An isoleucine in the last helix, just short of the end of the chain, is the landmark of the site explored here. The target is a helix-turn-helix transcriptional regulator from Ruminococcus, possibly a single domain of it, and the binder is a nanobody of 113 residues.

Target sequence: MKQTGLESISKAAGVSSQHLCRLFRQTLNCRPMEYITKRNIQAAKMLLAETQKTIDQIAGETGFCDSSYFCKIFQRFESITPSQFRSIEQAL

Starting nanobody: DVQLQASGGGSVQAGGSLRLSCVASQNVSRFSVLGWYRQVPGSQRERVALILDGKPYAAGSVEGRFTISRDNAKNSIYLQMNNLKPEDSAVYYCRAQRGRKYWGQGTQVTVSS

Folding the sequences together gives this model.
Amino acid sequence: MKQTGLESISKAAGVSSQHLCRLFRQTLNCRPMEYITKRNIQAAKMLLAETQKTIDQIAGETGFCDSSYFCKIFQRFESITPSQFRSIEQAL
Amino acid sequence: DVQLQASGGGSVQAGGSLRLSCVASQNVSRFSVLGWYRQVPGSQRERVALILDGKPYAAGSVEGRFTISRDNAKNSIYLQMNNLKPEDSAVYYCRAQRGRKYWGQGTQVTVSS
Repeated sequence: MKQTGLESISKAAGVSSQHLCRLFRQTLNCRPMEYITKRNIQAAKMLLAETQKTIDQIAGETGFCDSSYFCKIFQRFESITPSQFRSIEQAL
Repeated sequence: DVQLQASGGGSVQAGGSLRLSCVASQNVSRFSVLGWYRQVPGSQRERVALILDGKPYAAGSVEGRFTISRDNAKNSIYLQMNNLKPEDSAVYYCRAQRGRKYWGQGTQVTVSS
């Protein structure tokens, strides 16, 4: 099982991923968080293309605190929304 | 059915440029999605660039280097590839979508260091 940076920190600190994600957004404005986010976006792309998991499920499984934040960040990396990405990649 | 014919691939030195072309058998304005994908042996096809509802998008890995465009009069889409790197070597496929997706035949791009 691949462990994300946020999930590792959340488990070690005993706090929710949602709470930890909020703290990173509010207090950290640095390159390490962007690196972790890029890794998580790559994982989300695989799940969007290969599964029928909901956007909320994928956000949670890939270390994002909520689906709204996930969608915003996904669009910054991919230029399109998660739903658009899935529709395009899963089209017959 | 929709037929797509890709061309323009070839061998180029790192830092060079190529322009890929894809001619469609139907007016390209009829498709909500037009795009270019690439595939290296042993990997899944990877999205490189799209035109979605008329607006162009490029994947982060090629942002600033690759530009997708279309010419409705010639029923064609293009991929302008600049500052090519060895990791850009792949078979490139054009794609069109309106409900179903349609793929062109691949064109090989090889970038030597």

All structures and outcomes here were computed, and none was measured in an experiment. Numbering runs sequentially along each chain rather than following an antibody scheme. Substitutions are always in the binder, and each mutant was built on and compared with the best design so far, the incumbent. The first incumbent was the starting nanobody, which the prediction could not place confidently on the target.

## Mutant 1: CDR3

Arg95→Met and Gln97→Tyr, both in CDR3, decreased predicted affinity. They traded a positive charge and an amide for more hydrophobic side chains. Neither design had a dependable binding pose, so contacts could not explain the decline.

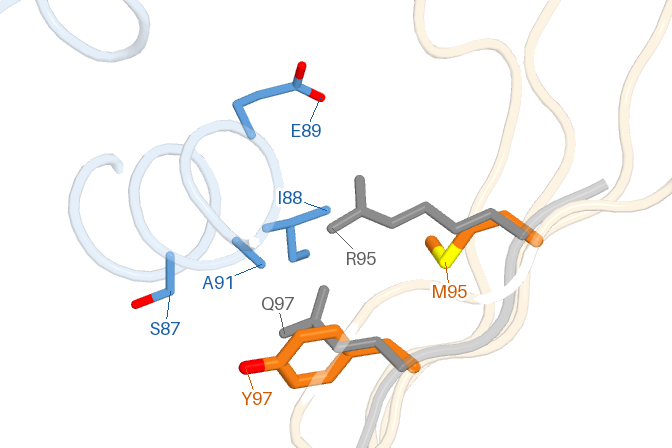
Arg95→Met and Gln97→Tyr near target Ser87, Ile88, Glu89 and Ala91, with old side chains in gray, new ones in orange and target residues in blue. In every panel, a dashed line is a polar contact in that particular model; the description keeps to bonds found in a majority of the models.

## Mutant 2: Aromatics in CDR2

With Leu52→Tyr and Tyr57→Phe, the nanobody was predicted to bind more weakly. CDR2 gained a ring at one position and lost a hydroxyl at the other, but its placement on the target stayed uncertain.

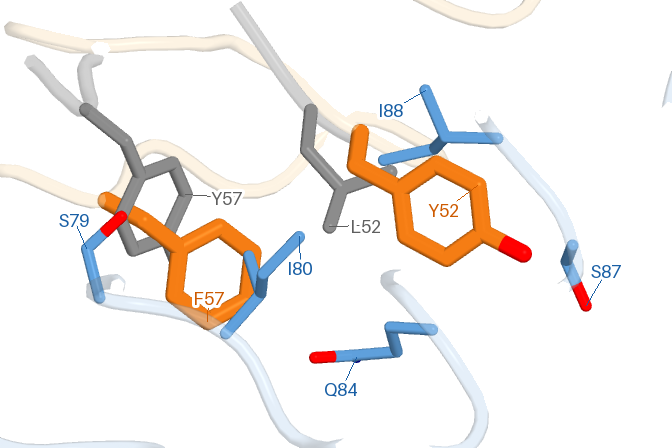
Leu52→Tyr and Tyr57→Phe near target Ser79, Ile80, Gln84 and Ile88.

## Mutant 3: Neighbors in CDR2

Tyr57→Trp with Ala58→Leu came out behind in the prediction. Larger side chains can bury more surface when they have somewhere to fit, but this pair yielded no reliable interface.

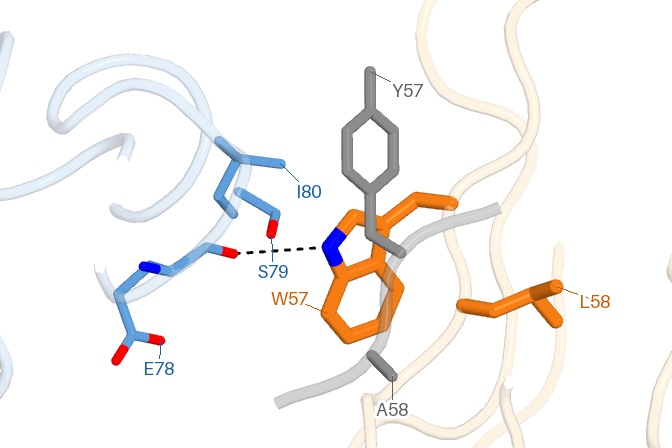
Tyr57→Trp and Ala58→Leu beside target Glu78, Ser79 and Ile80.

## Mutant 4: Positions 50 and 100

The predicted effect of Leu50→Tyr in CDR2 and Arg100→Met in CDR3 was negative. Adding a ring and removing a charge left the pose unresolved, with no contacts to interpret.

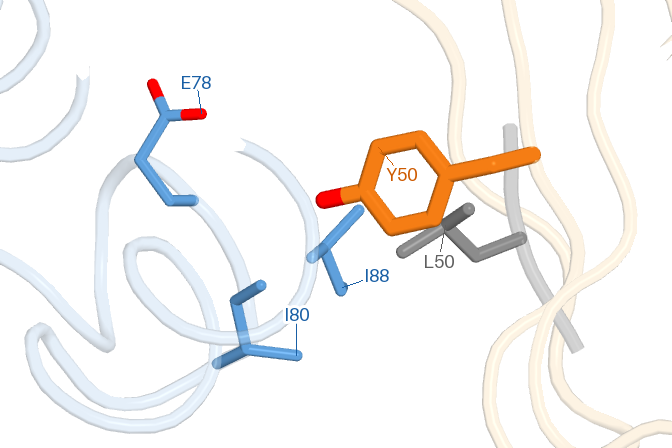
Leu50→Tyr with target Glu78, Ile80 and Ile88.

## Mutant 5: Positions 52, 57 and 99

Leu52→Gln and Tyr57→Leu in CDR2, plus Gly99→Ala in CDR3, lowered predicted affinity. These changes in polarity, size and flexibility produced no trustworthy pose either, and the starting nanobody remained the incumbent.

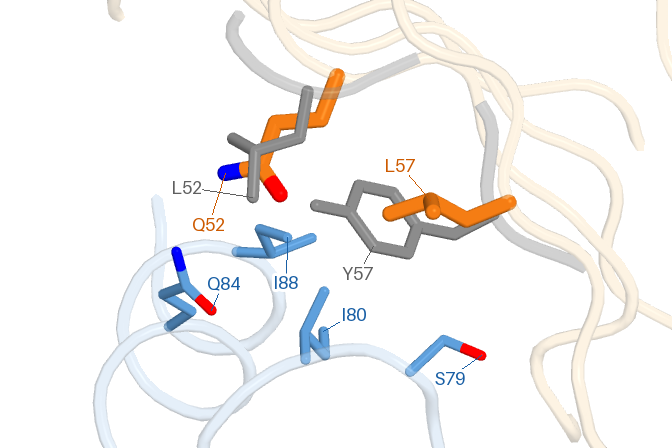
Leu52→Gln and Tyr57→Leu near target Ser79, Ile80, Gln84 and Ile88.

## Mutant 6: A pair of valines

Leu50→Val in CDR2 and Lys101→Val in CDR3 increased predicted affinity, and both were carried forward. A confident pose now appeared. Binder Val101 rested against target Ala91 and Leu92, at the tip of the chain, and its backbone hydrogen-bonded to that of Leu92. Binder Val50 only grazed target Ile88.

Valine favors an extended backbone, which may have suited pairing with the target's tail. Removing leucine's bulk at position 50 could also have helped, and the two effects could not be separated.

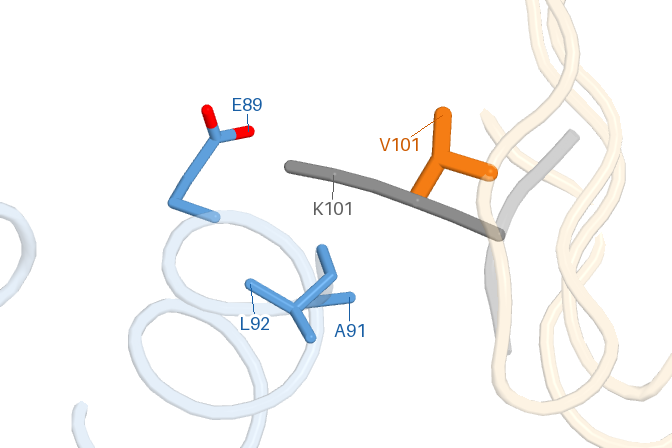
Lys101→Val beside target Glu89, Ala91 and Leu92.

## Mutant 7: Positions 57 and 100

The mutant carrying Tyr57→Arg in CDR2 and Arg100→Ile in CDR3 was predicted to bind more weakly. Binder Tyr57 had lain against target Ser79 and Ile80, in the loop before the last helix. Arginine kept the Ile80 contact and hydrogen-bonded to the Ser79 backbone, while position 100 just brushed target Leu92 both before and after.

The contacts did not clearly explain the loss. A new hydrogen bond need not be a net gain, since polar groups give up water to form it.

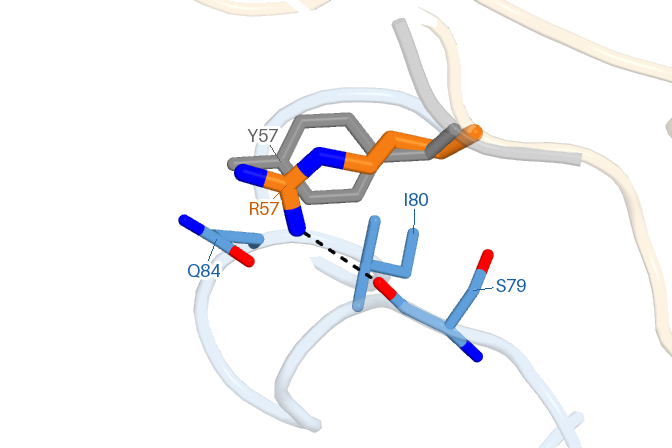
Tyr57→Arg with target Ser79, Ile80 and Gln84.

## Mutant 8: All three CDRs

Val33→Tyr in CDR1, Val50→Leu in CDR2 and Arg100→Gly in CDR3 had a strongly negative predicted effect. Binder Val33 had sat against target Ile88, with Val50 at that residue's edge, and the mutant lost its confident pose. Enlarging both valines may have crowded Ile88, although glycine could also have loosened CDR3.

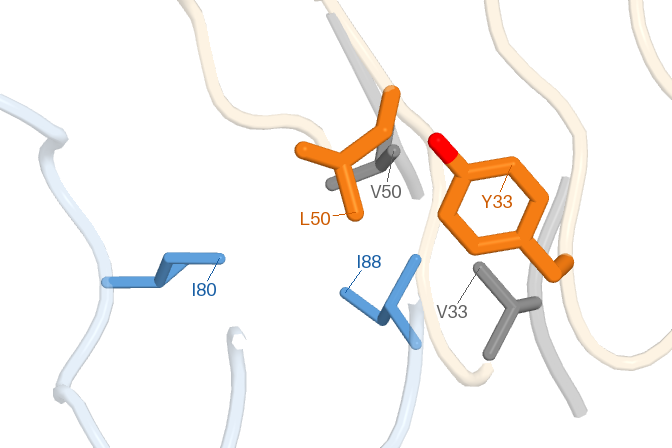
Val33→Tyr and Val50→Leu near target Ile80 and Ile88.

## Mutant 9: Positions 57, 58 and 99

Predicted affinity fell sharply with Tyr57→Asp and Ala58→Phe in CDR2 and Gly99→Arg in CDR3. In the incumbent, Tyr57 had covered target Ser79 and Ile80, the Ala58 backbone had hydrogen-bonded to target Ser79, and Gly99 had skimmed the target's tail. No dependable pose survived. An aspartate near target Glu78 might have been repelled, but the added bulk at the other positions was also a possible cause.

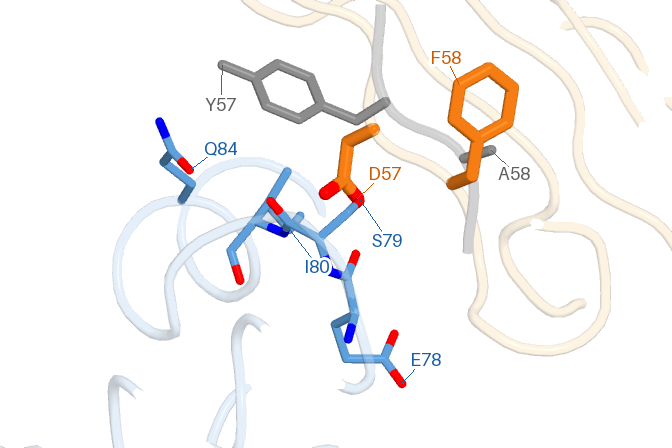
Tyr57→Asp and Ala58→Phe, overlaid on the incumbent's pose, with target Glu78, Ser79, Ile80 and Gln84.

## Mutant 10: Positions 50, 57 and 101

Val50→Gln and Tyr57→Gly in CDR2, with Val101→Lys in CDR3, came out ahead in the prediction, making this the incumbent. Where valine had only grazed target Ile88, binder Gln50 hydrogen-bonded to target Ser79 and lay against Ile80. Gly57 kept just a faint contact with Ser79, so glutamine seemed to take over the surface tyrosine had vacated.

The restored Lys101 gave up valine's contacts with the tail and hydrogen-bonded to the backbone of target Ile88 and Gln90. Carbonyls at the end of a helix are natural partners for a positively charged amine. The gain belonged to the set as a whole, and came even though binder Gln97 lost its packing against target Ala91 and binder Arg47 approached the like-charged target Lys45.

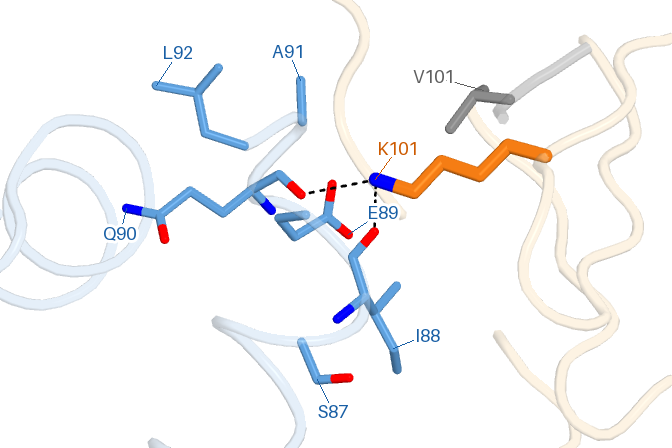
Val101→Lys with the target stretch from Ser87 to Leu92.

## Mutant 11: The same positions

Gln50→Arg, Gly57→Glu and Lys101→Thr together were predicted to bind far more weakly. The model could no longer place the nanobody with confidence. Binder Gln50 had engaged target Ser79 and Ile80, and Lys101 the end of the helix. Threonine was probably too short to stand in for lysine, and the new charges in CDR2 may have fitted the target loop poorly.

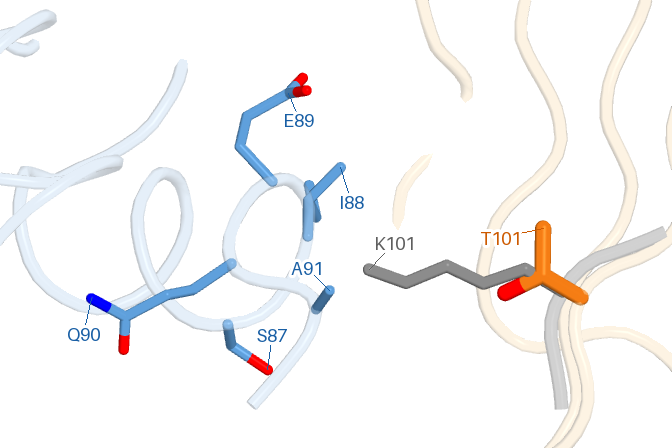
Lys101→Thr, overlaid on the incumbent's pose, with target Ser87 through Ala91.

## Mutant 12: Positions 52, 58 and 95

Leu52→Ile and Ala58→Tyr in CDR2, with Arg95→Val in CDR3, came out far behind in the prediction. Binder position 52 switched its packing from target Gln84 to Ile88, and position 58 kept its backbone hydrogen bond to target Ser79. Binder Arg95 had hydrogen-bonded to the Ile88 backbone, whereas valine made no consistent contact.

Elsewhere, binder Gln50 lost its packing against target Ile80, while Lys101 gained a backbone hydrogen bond to target Leu92. These distant changes suggested that the nanobody had shifted into a poorer fit.

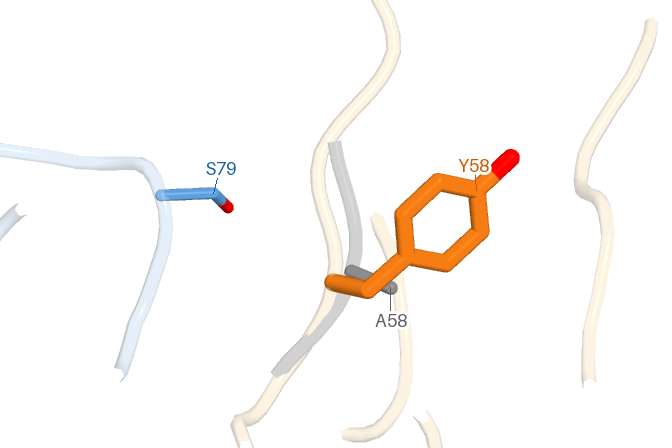
Ala58→Tyr beside target Ser79.

## Mutant 13: Aliphatic side chains

Gly57→Leu in CDR2 and Lys101→Ile in CDR3 caused a large decrease in predicted affinity. The pose became uncertain. Isoleucine had no amine to offer the backbone of target Ile88 and Gln90, although the similar valine had served earlier. Leucine at position 57 may also have competed with binder Gln50 for space beside target Ser79.

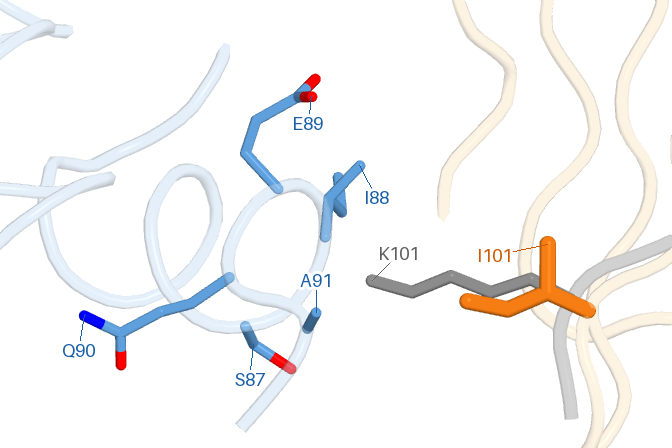
Lys101→Ile, overlaid on the incumbent's pose, with target Ser87 through Ala91.

## Mutant 14: Positions 33 and 59

For Val33→Asp in CDR1 and Ala59→Leu in CDR2, the predicted effect was strongly negative. Binder Val33 had nestled against target Ile88, and Ala59 had lightly touched target Phe77 and Glu78. The mutant had no reliable pose. Burying a carboxylate against isoleucine would be costly, which made aspartate a plausible cause, though leucine was not tested alone.

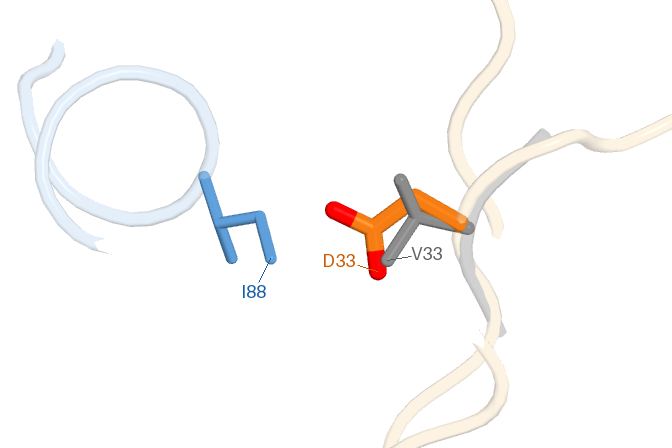
Val33→Asp, overlaid on the incumbent's pose, with target Ile88.

## Mutant 15: Positions 59 and 95

With Ala59→Val in CDR2 and Arg95→Met in CDR3, the nanobody was predicted to bind more tightly, and it became the incumbent. Binder Val59 turned alanine's glancing contact into packing against target Glu78, whose side chain has a nonpolar stem. Met95 gave up arginine's hydrogen bond and merely brushed target Ile88.

Binder Tyr37 lost its contact with target Glu89, but binder Arg47 was no longer close to target Lys45. Better packing and less repulsion may together have outweighed the losses. Arg95→Met had also appeared in mutant 1, with a different partner and the opposite outcome, so its own contribution remained unknown.

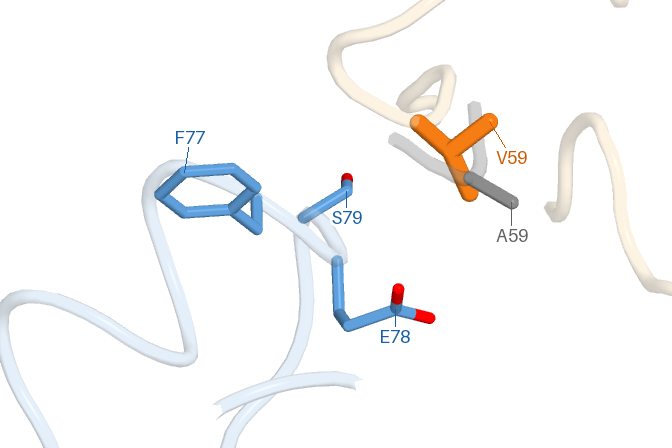
Ala59→Val beside target Phe77, Glu78 and Ser79.

## Mutant 16: Positions 57, 97 and 101

Gly57→Ala in CDR2, with Gln97→Arg and Lys101→Phe in CDR3, reduced predicted affinity steeply. Binder Gly57 and Gln97 had made only light contacts, but Lys101 had by now been hydrogen-bonding to the backbone of target Ile88, Glu89 and Ala91, and resting on Ala91. Phenylalanine could not supply those side-chain bonds, and no confident pose remained. However, every replacement of Gly57 had coincided with a replacement of Lys101, so either residue might have been the one that mattered.

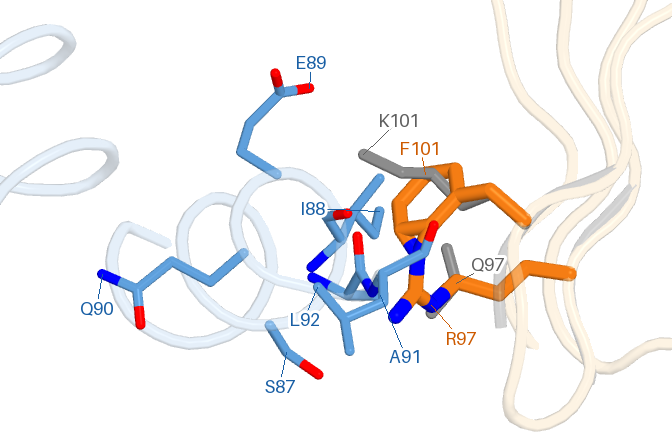
Lys101→Phe and Gln97→Arg, overlaid on the incumbent's pose, with target Ser87 through Leu92.

## What the target wants

The best design was mutant 15, which differed from the start by Leu50→Gln, Tyr57→Gly, Ala59→Val and Arg95→Met. It had a confidently modelled interface and was predicted to bind far more tightly than the starting nanobody.

Final sequence: DVQLQASGGGSVQAGGSLRLSCVASQNVSRFSVLGWYRQVPGSQRERVAQILDGKPGAVGSVEGRFTISRDNAKNSIYLQMNNLKPEDSAVYYCMAQRGRKYWGQGTQVTVSS

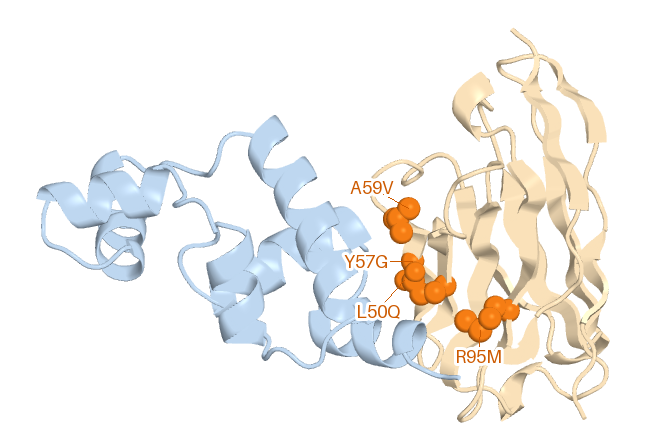
The final complex, with the target in pale blue, the binder in pale orange and side chains that differ from the start as orange spheres.

Along the target's last helix, the predictions favored modest hydrophobic side chains: binder Val33 against target Ile88 and binder Leu52 against target Gln84. At the helix end they favored binder Lys101, long and positively charged, reaching the target's backbone.

At the preceding loop, they favored a neutral, polar Gln50 in the binder, hydrogen-bonding to target Ser79 and packing against Ile80, with glycine at position 57 and a compact Val59 against target Glu78. The unchanged framework contributed too. Binder Arg47 formed a salt bridge with target Glu78, hydrogen-bonded to its backbone and lay against Ile80, while the Gly60 backbone paired with that of target Phe77.

The predictions disfavored bulk or charge at binder position 33, acidic residues at 57, large side chains at 58, and replacing Gly57 and Lys101 together once Gln50 was in place. Because every mutant combined substitutions, these preferences were inferences from combinations rather than rules for single residues.